User: The target is an SseB N-terminal domain-containing protein from Saccharopolyspora, possibly one domain of it: MPEEPELVVVAERARRSEAGSRAVFKALARSYLYARTSEDAPLLHVADLGERGRWASVFSTRERLAATIGECDAIGMPGMDFLEFVPTGVGLVLDPRDPHALPCRRTCSTRRPQPSA

The starting binder is a nanobody: EVQLVESGGGLVQPGGSLRLSCAASGSISSALYVAWYRQAPGKGRELVAGINRYGSTDYADSVKGRFTISRDNAKNTLYLQMNSLRPEDTAVYYCAFLTPGGSGYLILLYWGQGTLVTVSS

Predicted structure:
């Protein structure tokens, strides 16, 4: 099996309750994150699930993005900068079609959203 | 409604230099992230250099020490100084701006149309 990036390893540990939110967001910030792009469109494609909150997908690799969404243009950038573009109250789903898929919210969730995932 | 126009690309020999410019039609000072990306044939776009809203710069490992990103807010222009060019730098170079979209959580991505850099003997 190919060696997995640090982010994937931390996500797997988080799924087993062996890593907390702080470790997850530290790994996200250290990683190169990918999101699909299109001309003149929002960077984040936010799914509004009502009481379950608002969520956007991010990907650890361009290949995983393509496997989930299909062939499309993608933008990659340092996770530290990407995370600043995630609005307060929007959660992230890392690699949603992979076994290590992980919903991520900052430790200080917003005061309004209902907890989910 | 930001339009971005890249210029400064061309054919250059290995070891040469080029300076790319990206002129913006809207205010660059409101941008949360400004960057140069490049796309070689058969590859996806990759980050070359970026400046975040705090003025911190980031560079791809393959260009560190050779490329310098800078911005001039008064002229609404982003620059990429490329020195010690290598054939592997051959690509279409795009500037990208991430700006607030008017909603408190909406971030918009704008791309230029690209400028070709060819490094070949």
């Amino acid at each position: 099996m190919p060696e997995e990036p640090e982010l994937v390893v931390v996500a797997e540990r988080a799924r087993r309750s062996e890593a907390g939110s702080r470790a997850v967001f530290k790994a996200l910030a250290r990683s190169y994150l990918y999101a699909r792009t299109s001309e003149d469109a929002p960077l984040l494609h936010v799914a509004d699930l009502g009481e379950r909150g608002r969520w956007a997908s991010v990907f650890s690799t361009r290949e995983r993005l393509a496997a989930t969404i299909g062939e499309c243009d993608a933008i990659g950038m340092p996770g530290m900068d990407f995370l600043e573009f995630v609005p307060t109250g929007v959660g992230l789903v890392l690699d949603p079609r992979d076994p290590h898929a992980l919903p991520c919210r900052r430790t200080c969730s917003t005061r309004r959203p209902q907890p989910s995932a | 409604e930001v339009q971005l126009v890249e210029s400064g690309g061309g054919l250059v020999q290995p070891g040469g230099s080029l300076r790319l410019s990206c002129a913006a039609s809207g205010s660059i000072s409101s941008a949360l992230y400004v960057a140069w990306y490049r796309q070689a044939p058969g590859k996806g776009r990759e980050l070359v250099a970026g400046i975040n809203r705090y003025g911190s710069t980031d560079y791809a490992d393959s260009v560190k020490g050779r490329f310098t990103i800078s911005r001039d807010n008064a002229k609404n222009t982003l620059y990429l100084q490329m020195n010690s060019l290598r054939p592997e730098d051959t690509a279409v170079y795009y500037c990208a701006f991430l700006t607030p979209g008017g909603s408190g959580y909406l971030i918009l991505l704008y791309w230029g149309q690209g400028t070709l850099v060819t490094v070949s003997s």

How does it sit?

Expert: Its framework residues Tyr37, Leu47 and Trp111 lie against target strands carrying Tyr32, Ile75 and Pro78. CDR1 and CDR2 meet the target's helical Asp81, Glu84 and Phe85, while CDR3 reaches Phe85 and the target loops around Leu43 and Pro87. Numbering runs sequentially along each chain, without an antibody scheme. Every structure and effect on binding here is computed by a predictive model, not measured.

User: What does Tyr105Ala + Leu109His do to the binder?

Expert: Tyr105 rests on target Pro87, and Leu109 on target Thr37 and Ile75. Predicted binding is weaker, so the starting design remains the incumbent, the best so far. No reliable pose emerges, though lost hydrophobic packing is a plausible cause.

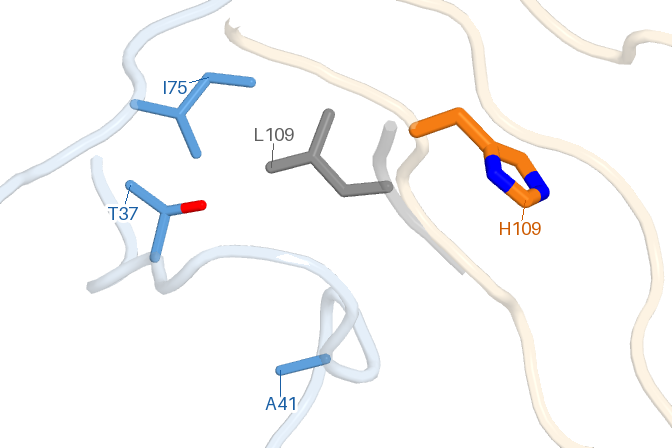
Leu109His overlaid on the earlier pose, with the old side chain gray, the new one orange, and target Thr37, Ala41 and Ile75 blue. Here and below, any dashes link polar atoms that lie close in one sampled model; a bond that most other predictions lack is treated as absent in the text.

User: What about Leu106Asp + Ile107Val?

Expert: Leu106 touches target Pro42. Ile107 lies against target Leu43 and Phe85 and shares a backbone hydrogen bond with that leucine. The pair is predicted to improve binding and becomes the incumbent. Asp106 still touches the proline, and Val107 keeps the backbone bond and the phenylalanine contact. Its packing against the leucine goes, as does Leu109's against target Ile75, so the contacts do not explain the gain.

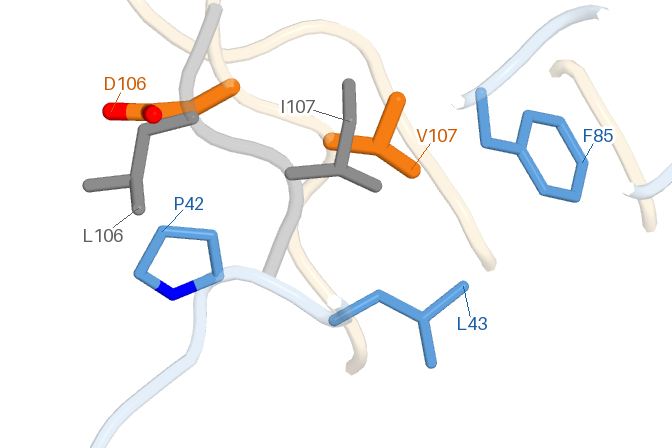
Leu106Asp + Ile107Val beside target Pro42, Leu43 and Phe85.

User: And Leu32Phe + Tyr33Val + Tyr54Trp?

Expert: Leu32 meets target Phe85, Tyr33 leans on target Asp81, and Tyr54 hydrogen-bonds to target Glu84. The predicted loss is large, with no dependable pose. Reshaping neighbouring CDR1 side chains may spoil the fit against the helix.

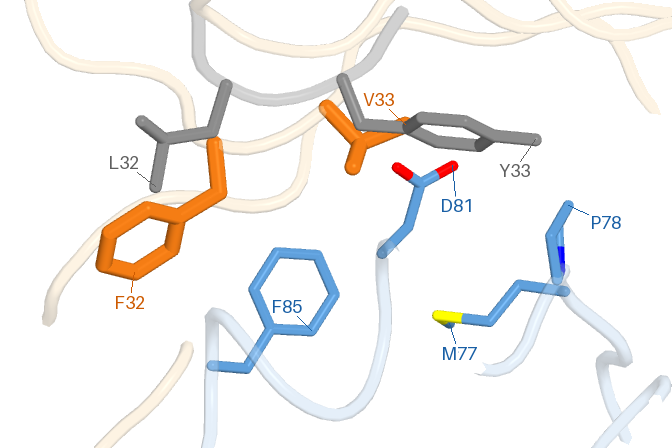
Leu32Phe + Tyr33Val near target Met77, Asp81 and Phe85.

User: How does Leu32Phe + Leu98Phe + Val107Ile fare?

Expert: All three existing residues gather around target Phe85. This design scores far below the incumbent, and its placement is uncertain. Each replacement is larger, so together they may crowd that ring.

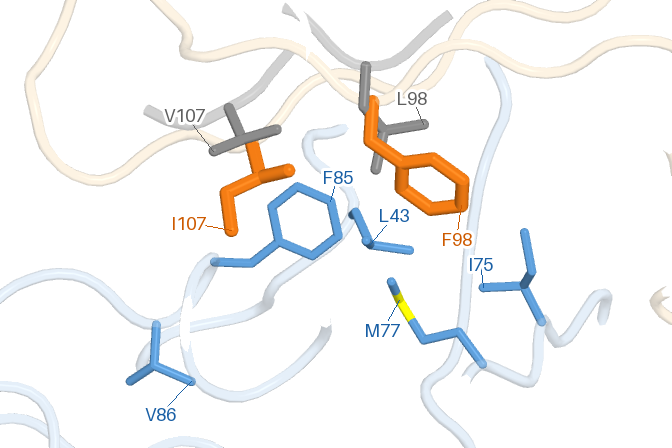
Leu98Phe + Val107Ile with target Leu43, Met77 and Phe85.

User: What happens with Tyr33Arg + Leu98Tyr + Tyr105Asp?

Expert: Tyr33 contacts target Asp81, Leu98 contacts target Phe85, and Tyr105 only grazes target Arg54 and Pro87. Predicted binding is much stronger, making this the incumbent.

Arg33 forms a salt bridge with target Asp81, hydrogen-bonds to the backbone of target Gly76, and lies along target Met77 and Phe85. Tyr98 covers target Leu43, Met77 and Phe85. Asp105 meets target Pro87 and hydrogen-bonds to the side chain and backbone of target Thr88. Framework Gly44 and Arg45 add backbone bonds to target Glu71 and Asp73, although Tyr54 loses its hydrogen bond and Trp111 its packing.

Arginine probably suits this site because its long stem can cross a hydrophobic patch while its charged tip reaches an acid. Still, no mutation can be credited alone.

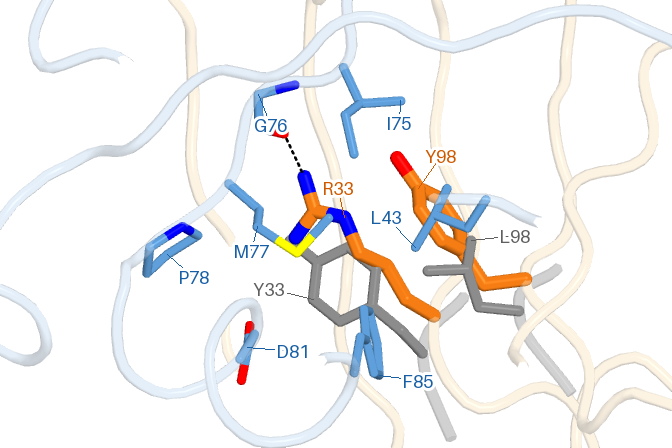
Tyr33Arg + Leu98Tyr among target Leu43, Gly76, Met77, Asp81 and Phe85.

User: What of Arg53Tyr + Leu108Asn?

Expert: Arg53 makes a salt bridge with target Glu84, and Leu108 sits on target Pro42. The mutations are predicted to impair binding severely. No pose is trustworthy, but losing the charge pair or the nonpolar contact could be responsible.

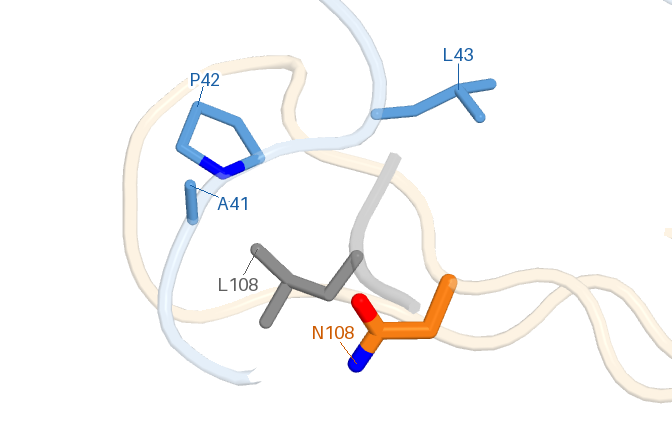
Leu108Asn beside target Ala41, Pro42 and Leu43.

User: And Asn52Trp + Asp105Glu?

Expert: Asn52 hydrogen-bonds to target Asp81, while Asp105 engages target Pro87 and Thr88. Predicted binding is much weaker, and the pose is unresolved. Both sites may need short side chains: tryptophan adds considerable bulk, and glutamate carries the same charge farther out.

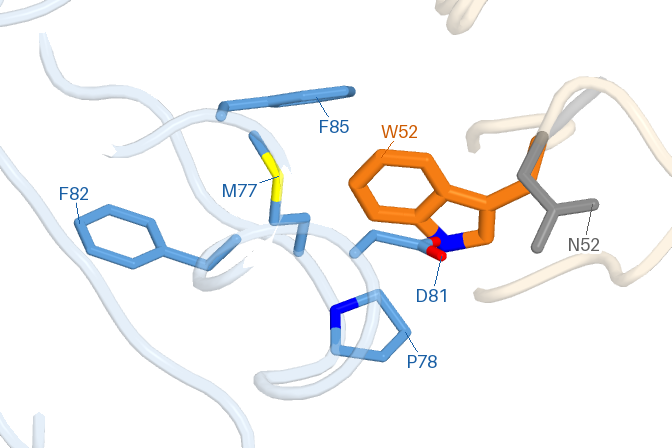
Asn52Trp overlaid on the earlier pose near target Pro78, Asp81 and Phe85.

User: How about Arg33Tyr + Asp58Asn + Asp106Leu?

Expert: Arg33 engages target Gly76, Met77, Asp81 and Phe85. Asp58 hydrogen-bonds to target Tyr32 and touches target Pro78, but lies near the like charge of target Asp81. Asp106 meets target Pro42. A large predicted loss follows, without a settled pose. Any relief of repulsion is perhaps outweighed by giving up the arginine.

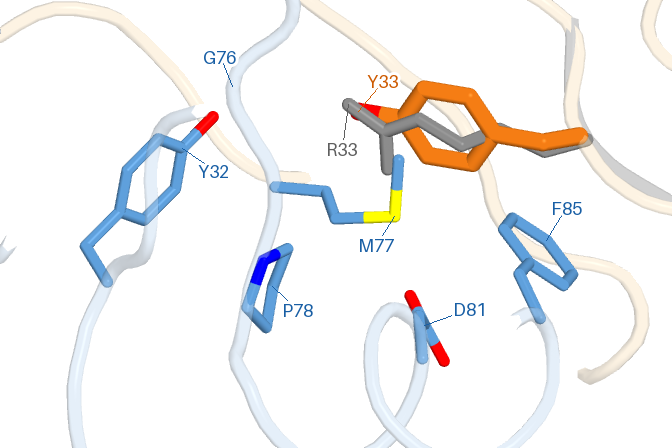
Arg33Tyr overlaid on the earlier pose beside target Gly76, Met77, Asp81 and Phe85.

User: What does Arg53Ala + Tyr98Asp + Val107Pro do?

Expert: Arg53 pairs with target Glu84, Tyr98 covers the hydrophobic patch, and Val107 joins it while bonding to target Leu43's backbone. The design scores far below the incumbent and cannot be placed reliably. Each mutation is suspect: alanine drops a charge, aspartate brings one into nonpolar surroundings, and proline has no backbone hydrogen to donate.

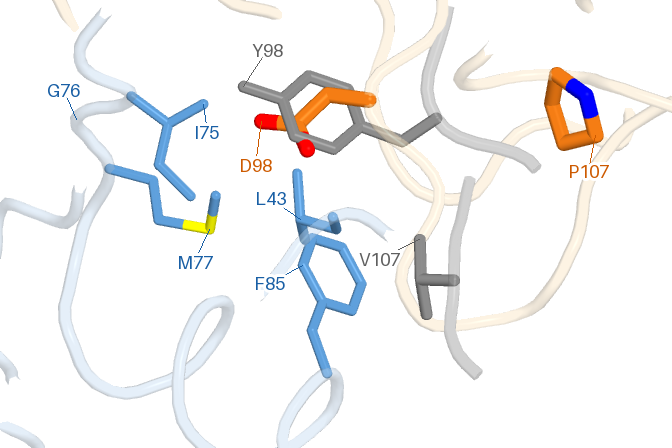
Tyr98Asp + Val107Pro overlaid on the earlier pose with target Leu43, Met77 and Phe85.

User: And Asp105Ser + Val107Ser + Leu108Gly?

Expert: Asp105 bonds to target Thr88, Val107 meets target Leu43 and Phe85, and Leu108 touches target Pro42. This is predicted to impair binding. Ser105 loses the threonine bonds, Ser107 bonds to target Leu44's backbone instead, and Gly108 makes little contact. Binder Gly101 gains backbone bonds to target Glu84 and Phe85, apparently too little compensation.

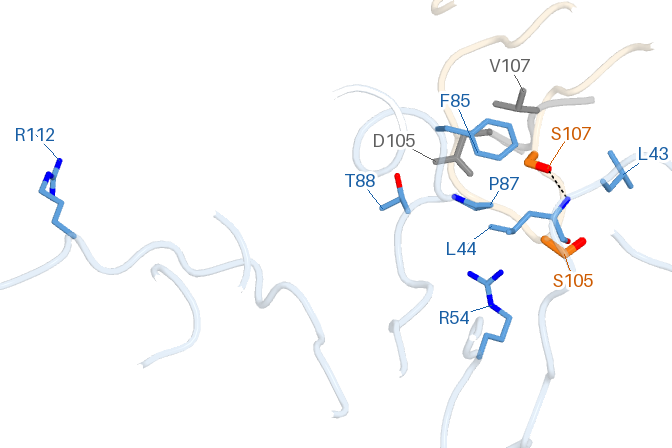
Asp105Ser + Val107Ser near target Leu43, Leu44, Phe85, Pro87 and Thr88.

User: What comes of Leu32Ile + Asn52Arg + Leu108Trp?

Expert: The existing residues contact target Phe85, Asp81 and Pro42, respectively. Predicted binding is far weaker. Ile32 keeps its contact, Arg52 forms a salt bridge with target Asp81, and Trp108 spreads over target Asp40, Ala41 and Pro42. However, the pose shifts and Arg33 loses target Gly76 and Met77, suggesting that the new contacts displace more valuable ones.

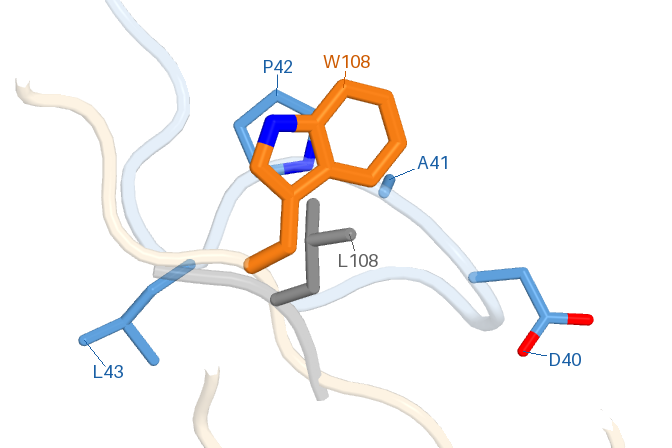
Leu108Trp beside target Asp40, Ala41, Pro42 and Leu43.

User: What about Leu32Tyr + Arg33Tyr + Tyr98Thr?

Expert: All three positions touch target Phe85, and Arg33 also pairs with target Asp81. The result is a large predicted loss. Tyr32 keeps the ring contact, but Tyr33 offers no salt bridge and Thr98 scarcely reaches the patch. The binder shifts, losing framework bonds to target Glu71 and Asp73, possibly because its centre fits less snugly.

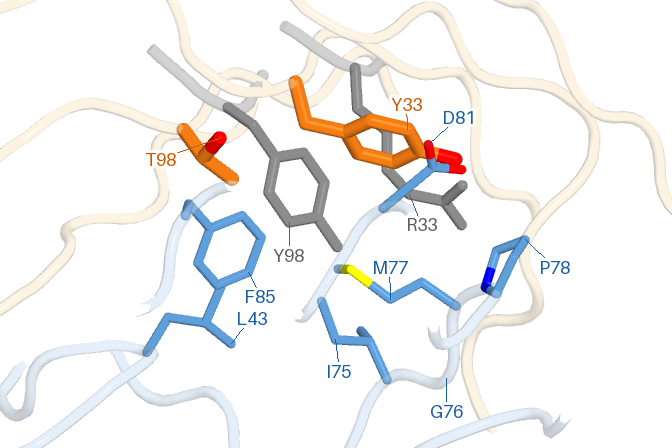
Arg33Tyr + Tyr98Thr among target Leu43, Met77, Asp81 and Phe85.

User: And Tyr54Trp + Thr99Tyr + Pro100Arg?

Expert: Tyr54 only brushes target Glu84, and the other two have no consistent target contact. This design scores above the incumbent and replaces it. Arg100 forms a salt bridge with target Glu84, while Trp54 and Tyr99 find no lasting partner. Framework Arg45 and Glu46 pick up target Arg62, and Asp106 leaves target Pro42. Extra positive charge beside the acidic helix is a plausible reason, though its effect is not isolated.

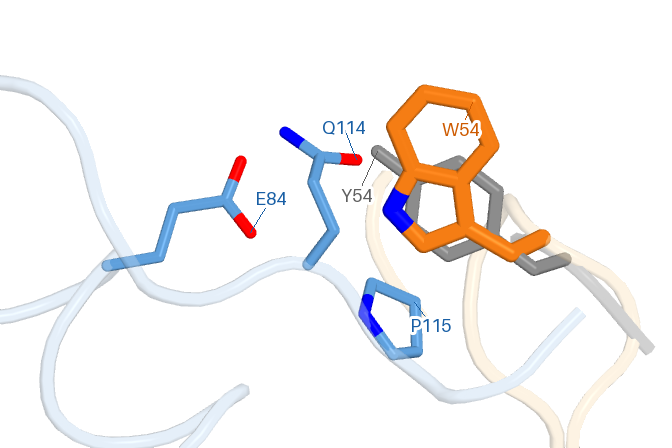
Tyr54Trp with target Glu84, Gln114 and Pro115.

User: How does Leu32Gly + Asp58Glu compare?

Expert: Leu32 rests on target Phe85, and Asp58 engages target Tyr32 and Pro78. Predicted binding is much weaker, with no convincing pose. Glycine removes a hydrophobic side chain, and the longer acid may misplace a hydrogen bond.

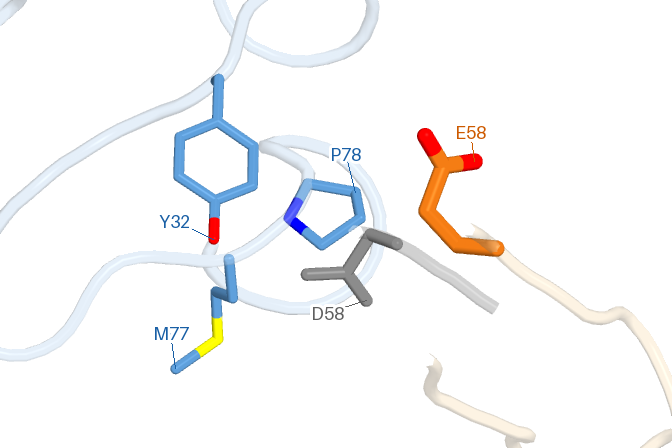
Asp58Glu near target Tyr32, Met77 and Pro78.

User: What happens with Trp54Tyr + Tyr98Phe?

Expert: Trp54 has no persistent contact, while Tyr98 covers target Leu43, Met77 and Phe85. The design scores far below the incumbent. Phe98 keeps those partners and Tyr54 finds none, yet Arg33 and Arg45 lose bonds to the backbones of target Gly76 and Ala74. Tyr98's hydroxyl may help position its neighbours, but the mutation at 54 could also matter.

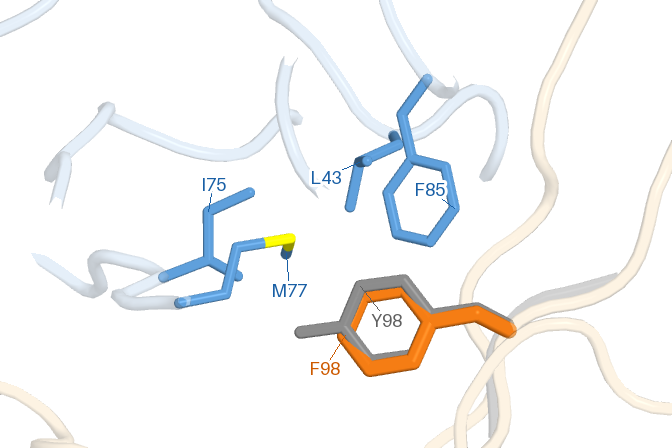
Tyr98Phe among target Leu43, Ile75, Met77 and Phe85.

User: And Arg33Tyr + Arg53Ser + Asp106Ile?

Expert: The arginines pair with target Asp81 and Glu84, while Asp106 just skims target Pro87. The predicted loss is large, and no clear pose forms. Removing positive charges opposite the acidic helix is the likeliest cause.

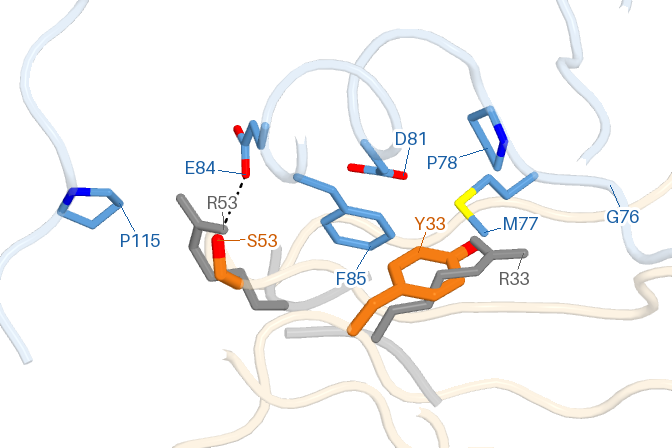
Arg33Tyr + Arg53Ser near target Met77, Asp81, Glu84 and Phe85.

User: What of Arg53Glu + Tyr98Asn + Asp105Asn?

Expert: Arg53 pairs with target Glu84, Tyr98 lies on the hydrophobic patch, and Asp105 bonds to target Thr88. These mutations are predicted to impair binding greatly, leaving the placement in doubt. Setting acid against acid while removing an aromatic ring could account for that.

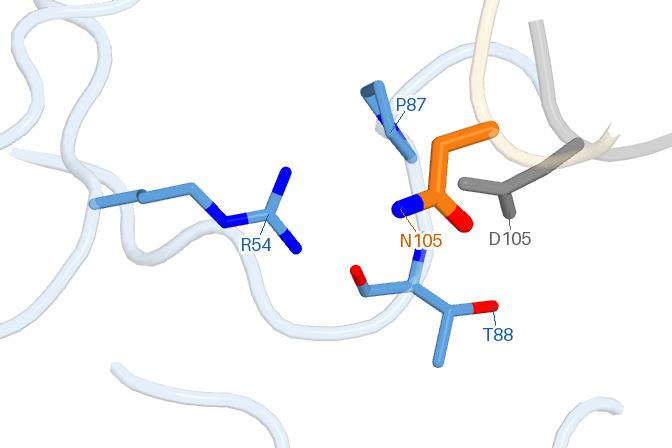
Asp105Asn overlaid on the earlier pose beside target Arg54, Pro87 and Thr88.

User: How about Arg33Gln + Arg53Asn?

Expert: These arginines form salt bridges with target Asp81 and Glu84. Predicted binding is far weaker, with no credible pose. Neutral amides can still hydrogen-bond, so charge or reach probably matters at one or both positions.

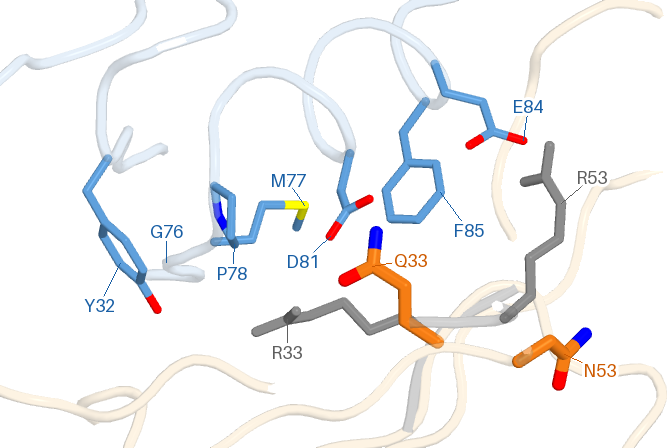
Arg33Gln + Arg53Asn overlaid on the earlier pose near target Gly76, Asp81, Glu84 and Phe85.

User: Which design is best overall?

Expert: It is the incumbent carrying Tyr33Arg + Tyr54Trp + Leu98Tyr + Thr99Tyr + Pro100Arg + Tyr105Asp + Leu106Asp + Ile107Val: EVQLVESGGGLVQPGGSLRLSCAASGSISSALRVAWYRQAPGKGRELVAGINRWGSTDYADSVKGRFTISRDNAKNTLYLQMNSLRPEDTAVYYCAFYYRGGSGDDVLLYWGQGTLVTVSS

Its predicted binding is much stronger than the starting design's, and its interface is modelled with confidence.

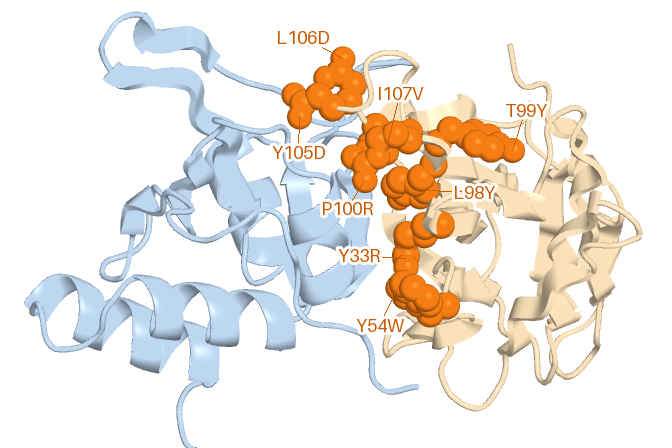
The whole final complex, with the target pale blue, the binder pale orange and side chains that differ from the start as orange spheres.

User: What does this target want from a binder?

Expert: The predictions favor a closely fitted cover for the hydrophobic patch of target Leu43, Met77 and Phe85, supplied by binder Leu32, Tyr98, Val107 and the stem of Arg33. Beside it they favor long, positive side chains, with Arg33 facing target Asp81, and Arg53 and Arg100 facing target Glu84. Short polar residues suit the edges: Asn52 at target Asp81, Asp58 at target Tyr32, and Asp105 at target Thr88. Framework Tyr37, Arg45 and Leu47 line the target's strands.

Because the mutations come in groups, these individual preferences are inferences. With that caution, the predictions argue against neutralizing or reversing the charges at binder positions 33 and 53, enlarging 52, replacing Leu32 or Leu108, or putting small polar residues at 98 and 107.